The target is a Knr4/Smi1-like domain-containing protein from Curtobacterium.

Target sequence: MTVVLTVGELLAAFRPVAEQMLRPDEFHTARFWIAPIHAWDDDRDEDALAEDQDALVWDLCGEAGSSSTLGVAIYDDERQLLGALASDLQDFIAESTFAWGELRPIPPLGA

Starting nanobody, numbered sequentially along the chain: DVQLQASGGGSVQAGGSLRLSCVASQNIFSFFSSGWYRQVPGSQRERVALIGREKTKYAGSVEGRFTISRDNAKNSIYLQMNNLKPEDSAVYYCRALLFNSYWGQGTQVTVSS

Here is the predicted structure of the unmutated complex.
């Protein structure tokens, strides 16, 4: 079964996850968007479907990073995709200057 | 995929200096956070330094001795390592915080007492 979400639906689903992983002051200025990995500033239309070669890109506290490519074809459902994205965000936060080594727990995904 | 190539390692006496370079195949360092890591055989990789757009951060063990920098025109980041100690001996790797950055072979730094 292939996950089928628009860009807007994916971002709306992920934003509460990110809010629980970030401090309020970190989340307040956080930006998340979907883009092809080789064109990270060419954000996808929110009405477009999220595609395998896209990635979740973020800018947190003046530090930018991205997830792995979405690979939507390999996931069974939205929860599994969100878990993979949360794991990538967790790694980024632990590597960042603002949370240097801090492992932020991934919240329950499945509501 | 983005490819990263670290270079500039070598052998120096304690107290010496080295400058490491990392070149990206694409213009990624102007946007994505990036940094230097090191690994001694049998240990996990350790973060040495990270550079974002405005801020840098260093491991406590290298404080005041190492400086990370970026040259966007050359798609490169650097690590200036001064007052080197034998404990700094390791393979040094660079990385950008995006998908598909892999560690490559790195560059060996050996500091003799």
């Amino acid at each position: 079964m292939t996950v089928v979400l628009t860009v807007g639906e994916l971002l709306a689903a992920f934003r509460p996850v990110a809010e629980q992983m970030l401090r309020p002051d970190e989340f307040h200025t956080a930006r998340f968007w979907i883009a092809p990995i080789h064109a990270w500033d060419d954000d996808r239309d929110e009405d477009a479907l999220a595609e395998d070669q896209d990635a979740l890109v973020w800018d947190l506290c003046g530090e930018a990073g991205s997830s792995s490519t979405l690979g939507v074809a390999i996931y069974d459902d939205e929860r599994q995709l969100l878990g993979a994205l949360a794991s990538d965000l967790q790694d980024f936060i632990a590597e960042s200057t603002f949370a240097w080594g801090e492992l932020r727990p991934i919240p329950p995904l499945g509501a | 995929d983005v490819q990263l190539q670290a270079s500039g390692g070598g052998s120096v006496q304690a107290g010496g200096s080295l400058r490491l370079s990392c070149v990206a195949s694409q213009n990624i360092f102007s946007f994505f956070s990036s940094g230097w890591y090191r690994q001694v055989p049998g240990s996990q990789r350790e973060r040495v330094a990270l550079i974002g757009r405005e801020k840098t951060k260093y491991a406590g063990s290298v404080e005041g001795r190492f400086t990370i920098s970026r040259d966007n025109a050359k798609n490169s980041i650097y690590l200036q390592m001064n007052n080197l100690k034998p404990e700094d001996s390791a393979v040094y790797y660079c990385r950008a915080l995006l998908f598909n950055s892999y560690w490559g072979q790195g560059t060996q730094v050996t500091v003799s007492s």

All structures and outcomes here are computed rather than measured, so real binding may differ.

## Round 1

What happens when the binder's CDR3 receives L98Q and N100H? Predicted binding is improved. L98 only grazes target S66, whereas Q98 hydrogen-bonds to the backbone of target I37. N100 has no stable contact, while H100 rests against target I37 and H38. An amide and an imidazole ring plausibly suit this loop, though their contributions cannot be separated here. Both edits enter the baseline, the best design so far.

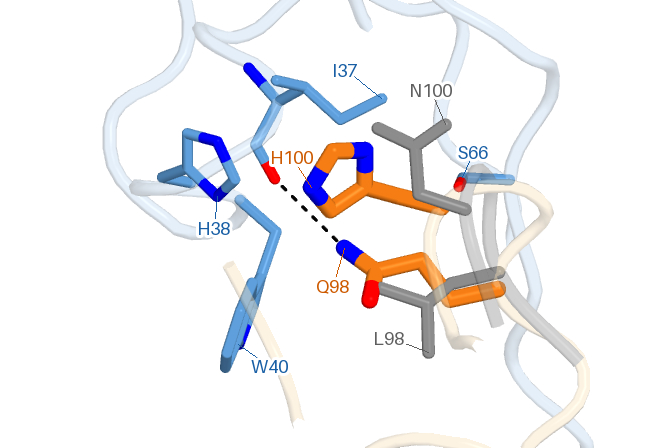
L98Q and N100H near target I37, H38, W40 and S66, with old side chains gray, new ones orange and target residues blue. Here and below, any dashes link polar atoms that lie close in one sampled model; the text counts only contacts that most of the models share.

## Round 2

How does F31I in CDR1 fare? It is strongly disfavored by the calculation. Binder F31 lies against a hydrophobic patch formed by target W33, W40, V57 and A64, and with I31 the binder cannot be placed reliably. Isoleucine is also nonpolar, but probably lacks the reach and flat face needed to cover two tryptophans. F31 stays.

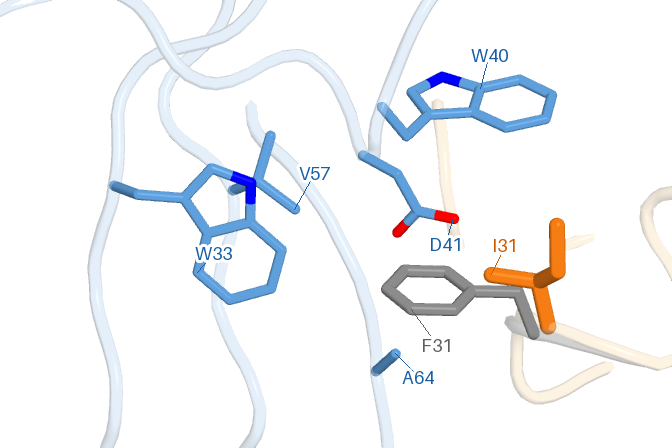
F31I with target W33, W40, D41, V57 and A64.

## Round 3

What follows from S33I in CDR1 together with T56I in CDR2? The predicted effect is strongly negative, and no dependable binding arrangement emerges. In the baseline, binder S33 makes a backbone-to-backbone hydrogen bond with target A64, and binder T56 just brushes target T97. A bulky, branched residue at 33 might crowd that backbone pairing, but either edit could be responsible. Neither is kept.

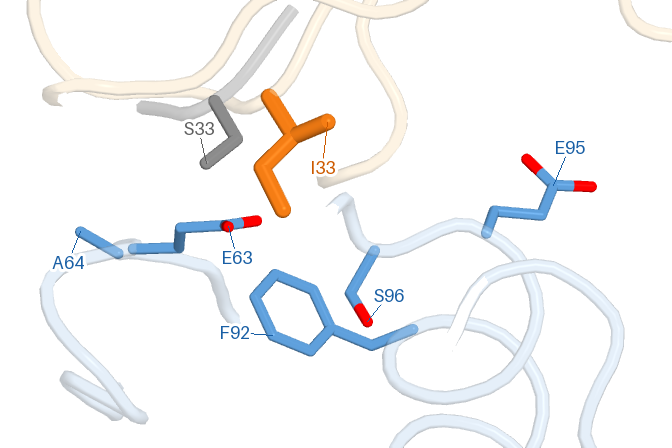
S33I with target E63, A64, F92, E95 and S96.

## Round 4

How do T56Q in CDR2 and F99Y in CDR3 compare with the baseline? The pair outperforms it in silico. Binder Q56, like the threonine before it, hardly meets target T97. F99 packs against target S67 and S68; Y99 keeps those contacts, adds target I37 and T69, and forms a hydrogen bond from its backbone to target S66. Meanwhile, binder H100 loses touch with target I37.

Tyrosine keeps the aromatic ring and adds a hydroxyl, which may suit these fairly polar surroundings. The contacts point toward position 99, but neither edit is tested alone. Both carry forward.

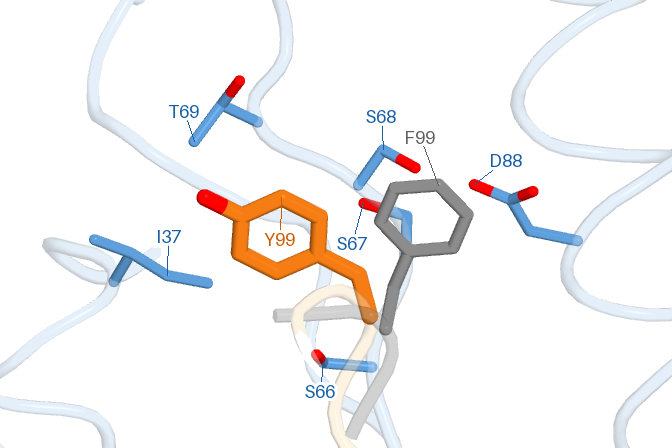
F99Y with target I37, S66, S67, S68, T69 and D88.

## Round 5

What does R53M in CDR2 do? Predicted binding is sharply reduced. Binder R53 forms a salt bridge with target D59 and meets target G62 through both packing and a backbone hydrogen bond. With M53, the complex becomes uncertain. Methionine is long and flexible but uncharged, so losing the partner for the aspartate is a likely cause. R53 is retained.

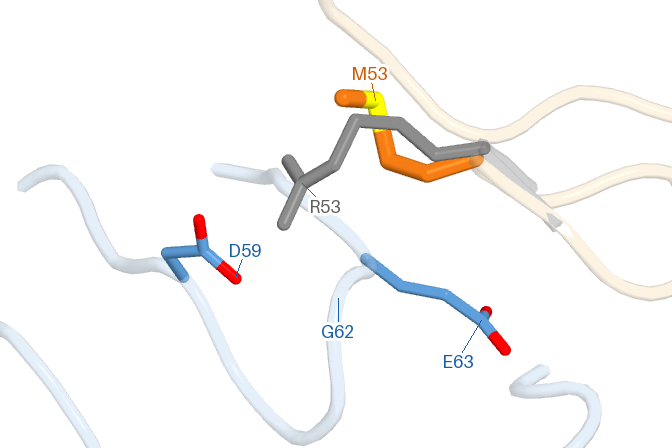
R53M with target D59, G62 and E63.

## Round 6

What is the result of L50Y and Y58N, both in CDR2? The combination is computed to be highly unfavorable and yields no trustworthy pose. Binder L50 sits against target S96, T97 and W100, while binder Y58 only skims that tryptophan. A tyrosine may be too large for the space at 50, or removing the ring at 58 may unsettle the binder. The baseline is unchanged.

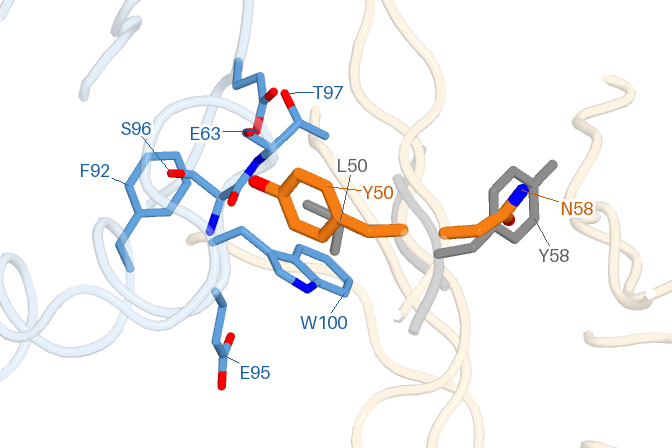
L50Y and Y58N overlaid on the baseline pose, with target E63, F92, E95, S96, T97 and W100.

## Round 7

How does the binder respond to K57S in CDR2 and R95F in CDR3? It underperforms badly in silico, with no reliable placement on the target. Binder K57 lays its long side chain against target T97 and W100, and binder R95 forms a salt bridge with target E95. Serine is probably too short for the first role, and phenylalanine has no charge for the second. Either loss could matter, and both edits are dropped.

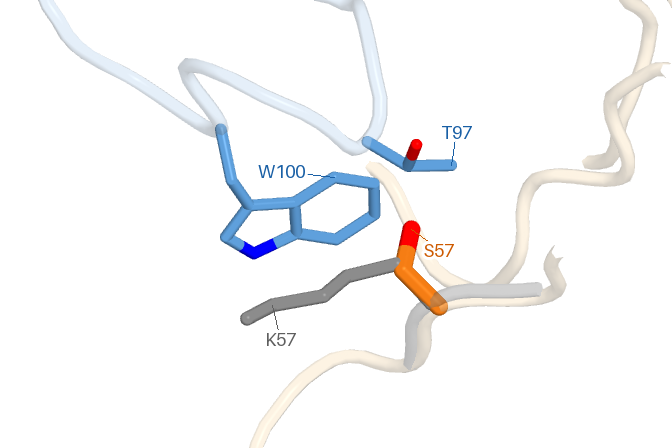
K57S overlaid on the baseline pose, with target T97 and W100.

## Round 8

What comes of N27Y and F32Q in CDR1? The calculation heavily disfavors them and settles on no clear binding mode. Binder N27 is only at the fringe of target W40, but binder F32 packs against target W40, A64 and G65. Replacing that ring with a polar amide seems the likelier problem, although N27Y may contribute. Neither edit is adopted.

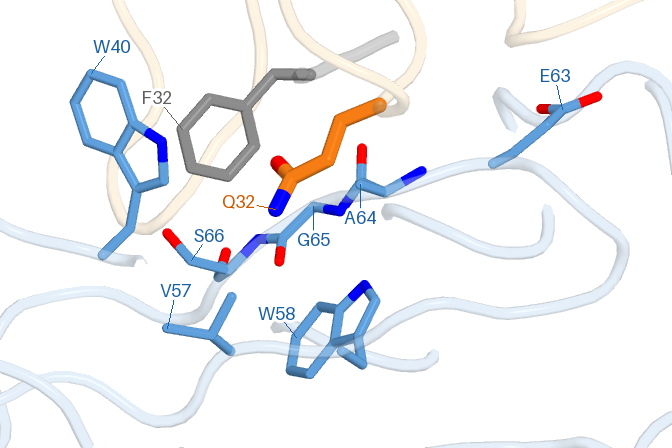
F32Q overlaid on the baseline pose, with target W40, V57, W58, E63, A64, G65 and S66.

## Round 9

Where do A59T in CDR2 and R95L in CDR3 leave the design? Predicted binding is greatly reduced. Binder position 59 has only a glancing contact with target W100, as either alanine or threonine. At 95, leucine gives up the salt bridge to target E95 and finds no lasting contact in its place. Together with round 7, this suggests that the glutamate needs a positive partner, though both rounds include a second edit. A59 and R95 remain.

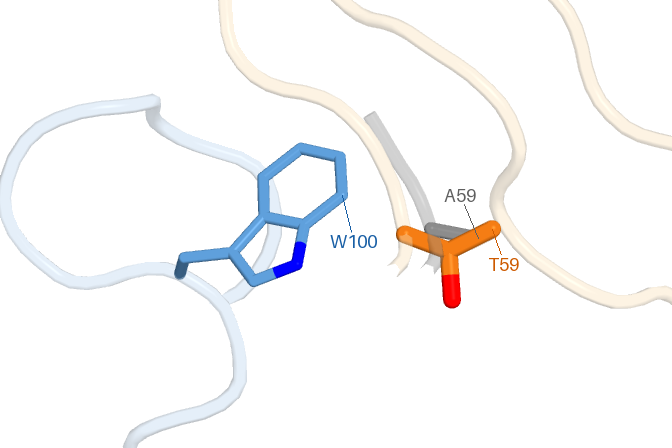
A59T with target W100.

## Round 10

What is the effect of F32I in CDR1 with H100R in CDR3? The predicted effect is markedly negative, and the binder's position is left unresolved. The ring of binder F32 covers target W40, A64 and G65, whereas binder H100 has no persistent contact in this baseline. Since both polar glutamine and nonpolar isoleucine at 32 accompany large losses, the aromatic shape may be what counts. The arginine could also be at fault, and neither edit is kept.

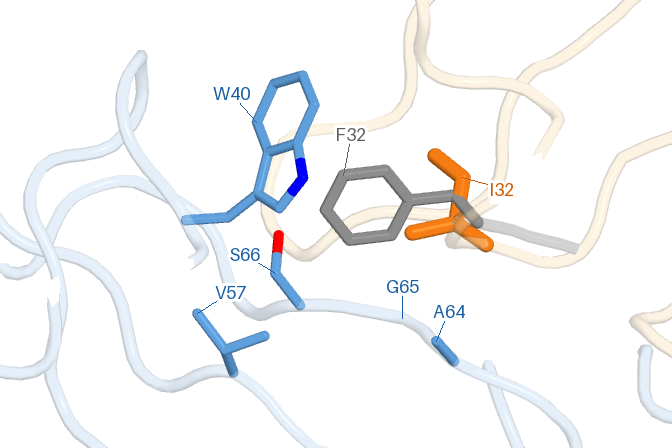
F32I overlaid on the baseline pose, with target W40, V57, A64, G65 and S66.

## Round 11

How does L97K in CDR3 perform? It is computed to be very unfavorable. Binder L97 pairs its backbone with target S66 and packs against F92 and E95 of a target helix. K97 makes only faint contact with target A64, D91 and F92.

Elsewhere, binder S33 gains a hydrogen bond to target E63 and binder R47 a salt bridge to target E95, but S33 loses its backbone bond to target A64 and binder I28 leaves target W40. Despite the nearby acids, this spot appears to need nonpolar packing more than a positive charge. L97 stays.

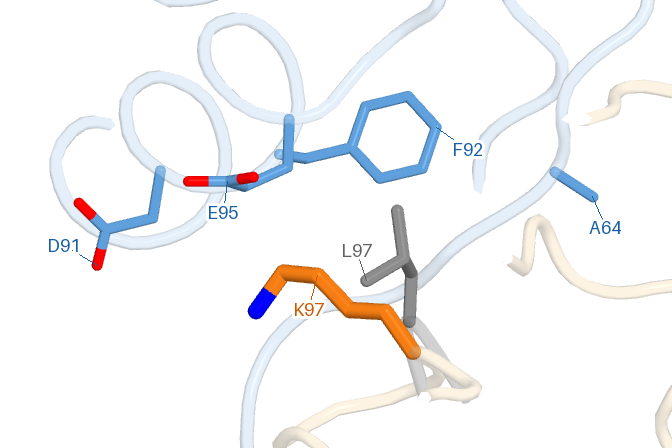
L97K with target A64, D91, F92 and E95.

## Round 12

What does L50N in CDR2 bring? It is favored by the calculation. Binder L50 packs against target S96, T97 and W100; N50 keeps only the tryptophan contact but adds a hydrogen bond to the backbone of target E95. A compact amide seems well suited to reaching this polar group.

The rest of the interface adjusts. Binder F32 now touches target S66, binder S33 hydrogen-bonds to target E63, and binder Y99 trades packing on target S68 for target W58. Binder Q98 loses its hydrogen bond to target I37. N50 joins the baseline.

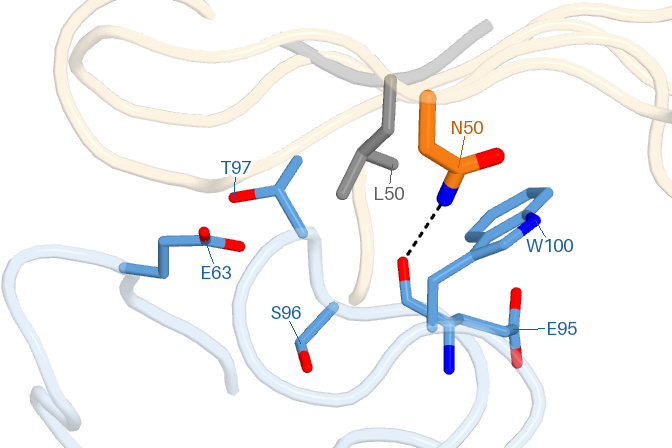
L50N with target E63, E95, S96, T97 and W100.

## Round 13

What if Q98L returns this CDR3 position to its starting residue? The variant underperforms by a wide margin in silico. Binder Q98 now only lightly touches target I37, W40 and S66, and L98 brushes S66 alone. Three other packing contacts disappear: binder F31 with target V57, binder F32 with target S66, and binder R47 with target E95. Glutamine may therefore help seat the binder more than its own sparse contacts suggest. Q98 is retained.

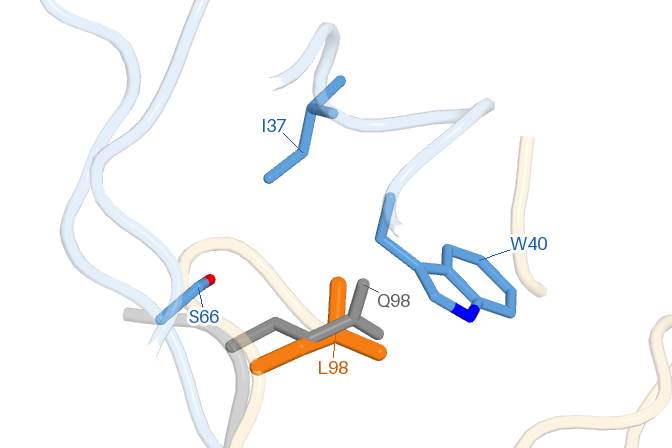
Q98L with target I37, W40 and S66.

## Round 14

How does I51Q in CDR2 turn out? Predicted binding falls steeply. Neither residue at 51 makes steady contact with the target. Binder Y99 nevertheless loses its packing against target W58 and D91 and its backbone bond with target S68, while regaining packing on S68. Binder Q98 recovers its bond to target I37. The effect is presumably indirect, since isoleucine here commonly points into the nanobody core and may support the loop. I51 stays.

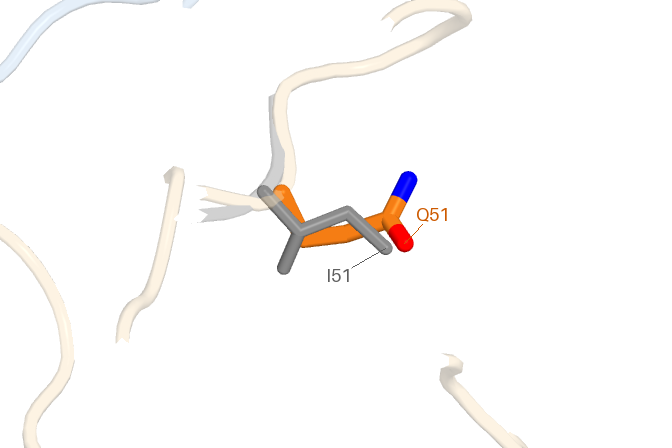
I51Q, with no target residue close enough to be drawn.

## Round 15

What do I28L in CDR1 and I51R in CDR2 do together? Their predicted effect is strongly negative. Binder L28 packs against target W40 just as isoleucine does, and binder R51 gains only a marginal contact with target T97. Binder Y99 again loses target W58 and its backbone bond with target S68, packing against S67 and S68 instead. Binder Q98 regains its bond to target I37, while binder S33 loses its bond to target E63. The resemblance to round 14 implicates position 51 without clearing I28L. Both edits are discarded.

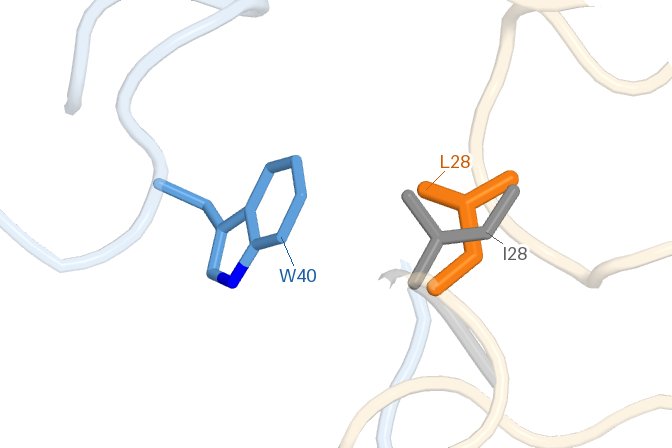
I28L with target W40.

## Round 16

How does Y58L in CDR2 affect the design? Predicted binding is reduced. Tyrosine and leucine alike barely reach target W100, and the only other change is a new contact between binder F32 and target V57. These contacts do not explain the decline. The baseline keeps Y58.

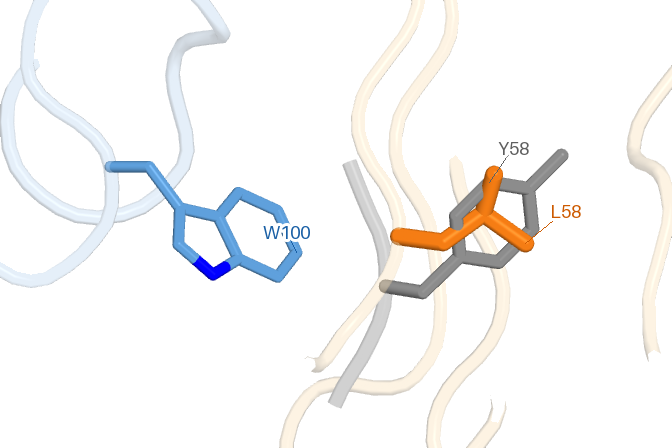
Y58L with target W100.

## Round 17

What results from S33L in CDR1 and Q98T in CDR3? The pair is strongly disfavored, and no convincing complex is predicted. Binder S33 hydrogen-bonds to target E63 and pairs with the backbone of target A64, while binder Q98 skirts target I37, W40 and S66. Leucine adds bulk and lacks serine's hydroxyl, and threonine has less reach than glutamine. Rounds 3 and 13 make both edits plausible causes, and neither is kept.

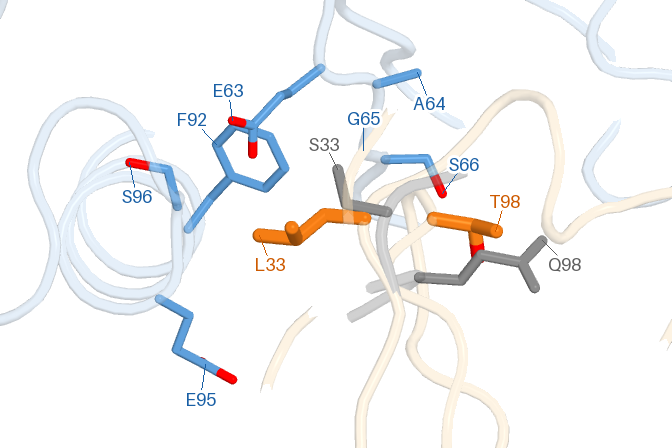
S33L and Q98T overlaid on the baseline pose, with target E63, A64, G65, S66, F92, E95 and S96.

## What the predictions favor

The best design is the baseline from round 12, carrying L50N, T56Q, L98Q, F99Y and N100H. It far outperforms the start in silico, and its interface is predicted with confidence.

Final sequence: DVQLQASGGGSVQAGGSLRLSCVASQNIFSFFSSGWYRQVPGSQRERVANIGREKQKYAGSVEGRFTISRDNAKNSIYLQMNNLKPEDSAVYYCRALQYHSYWGQGTQVTVSS

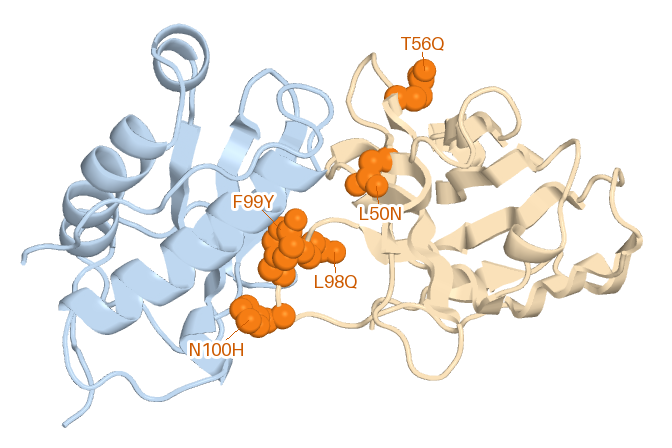
The whole final complex, with the target pale blue, the binder pale orange and side chains that differ from the start as orange spheres.

The predictions favor aromatic rings at binder 31 and 32 over the patch around target W40 and A64, with nonpolar I28 alongside. They favor a small serine at binder 33, bonding to target E63 and A64, and leucine at binder 97, pairing with the backbone of target S66 and packing against target F92.

Target E95 is a hub for polar partners: binder R95 supplies a salt bridge, Y37 and Y99 supply hydrogen bonds, and N50 bonds to its backbone. Binder Y99 also packs against target W58, D88, D91 and F92, while binder H100 hydrogen-bonds to target D88. The long side chains of binder R47 and K57 lie against target W100. Arginine is preferred to methionine at binder 53, although in the final model it only packs against target G62, without the earlier salt bridge.

The calculations argue against isoleucine at binder 31 and lysine at 97 and, on evidence from paired edits, against bulk at 33 or losing the ring at 32 or the charge at 95. They also favor keeping binder I51, Y58 and Q98, whose replacement lowers predicted binding even though they touch the target little or not at all.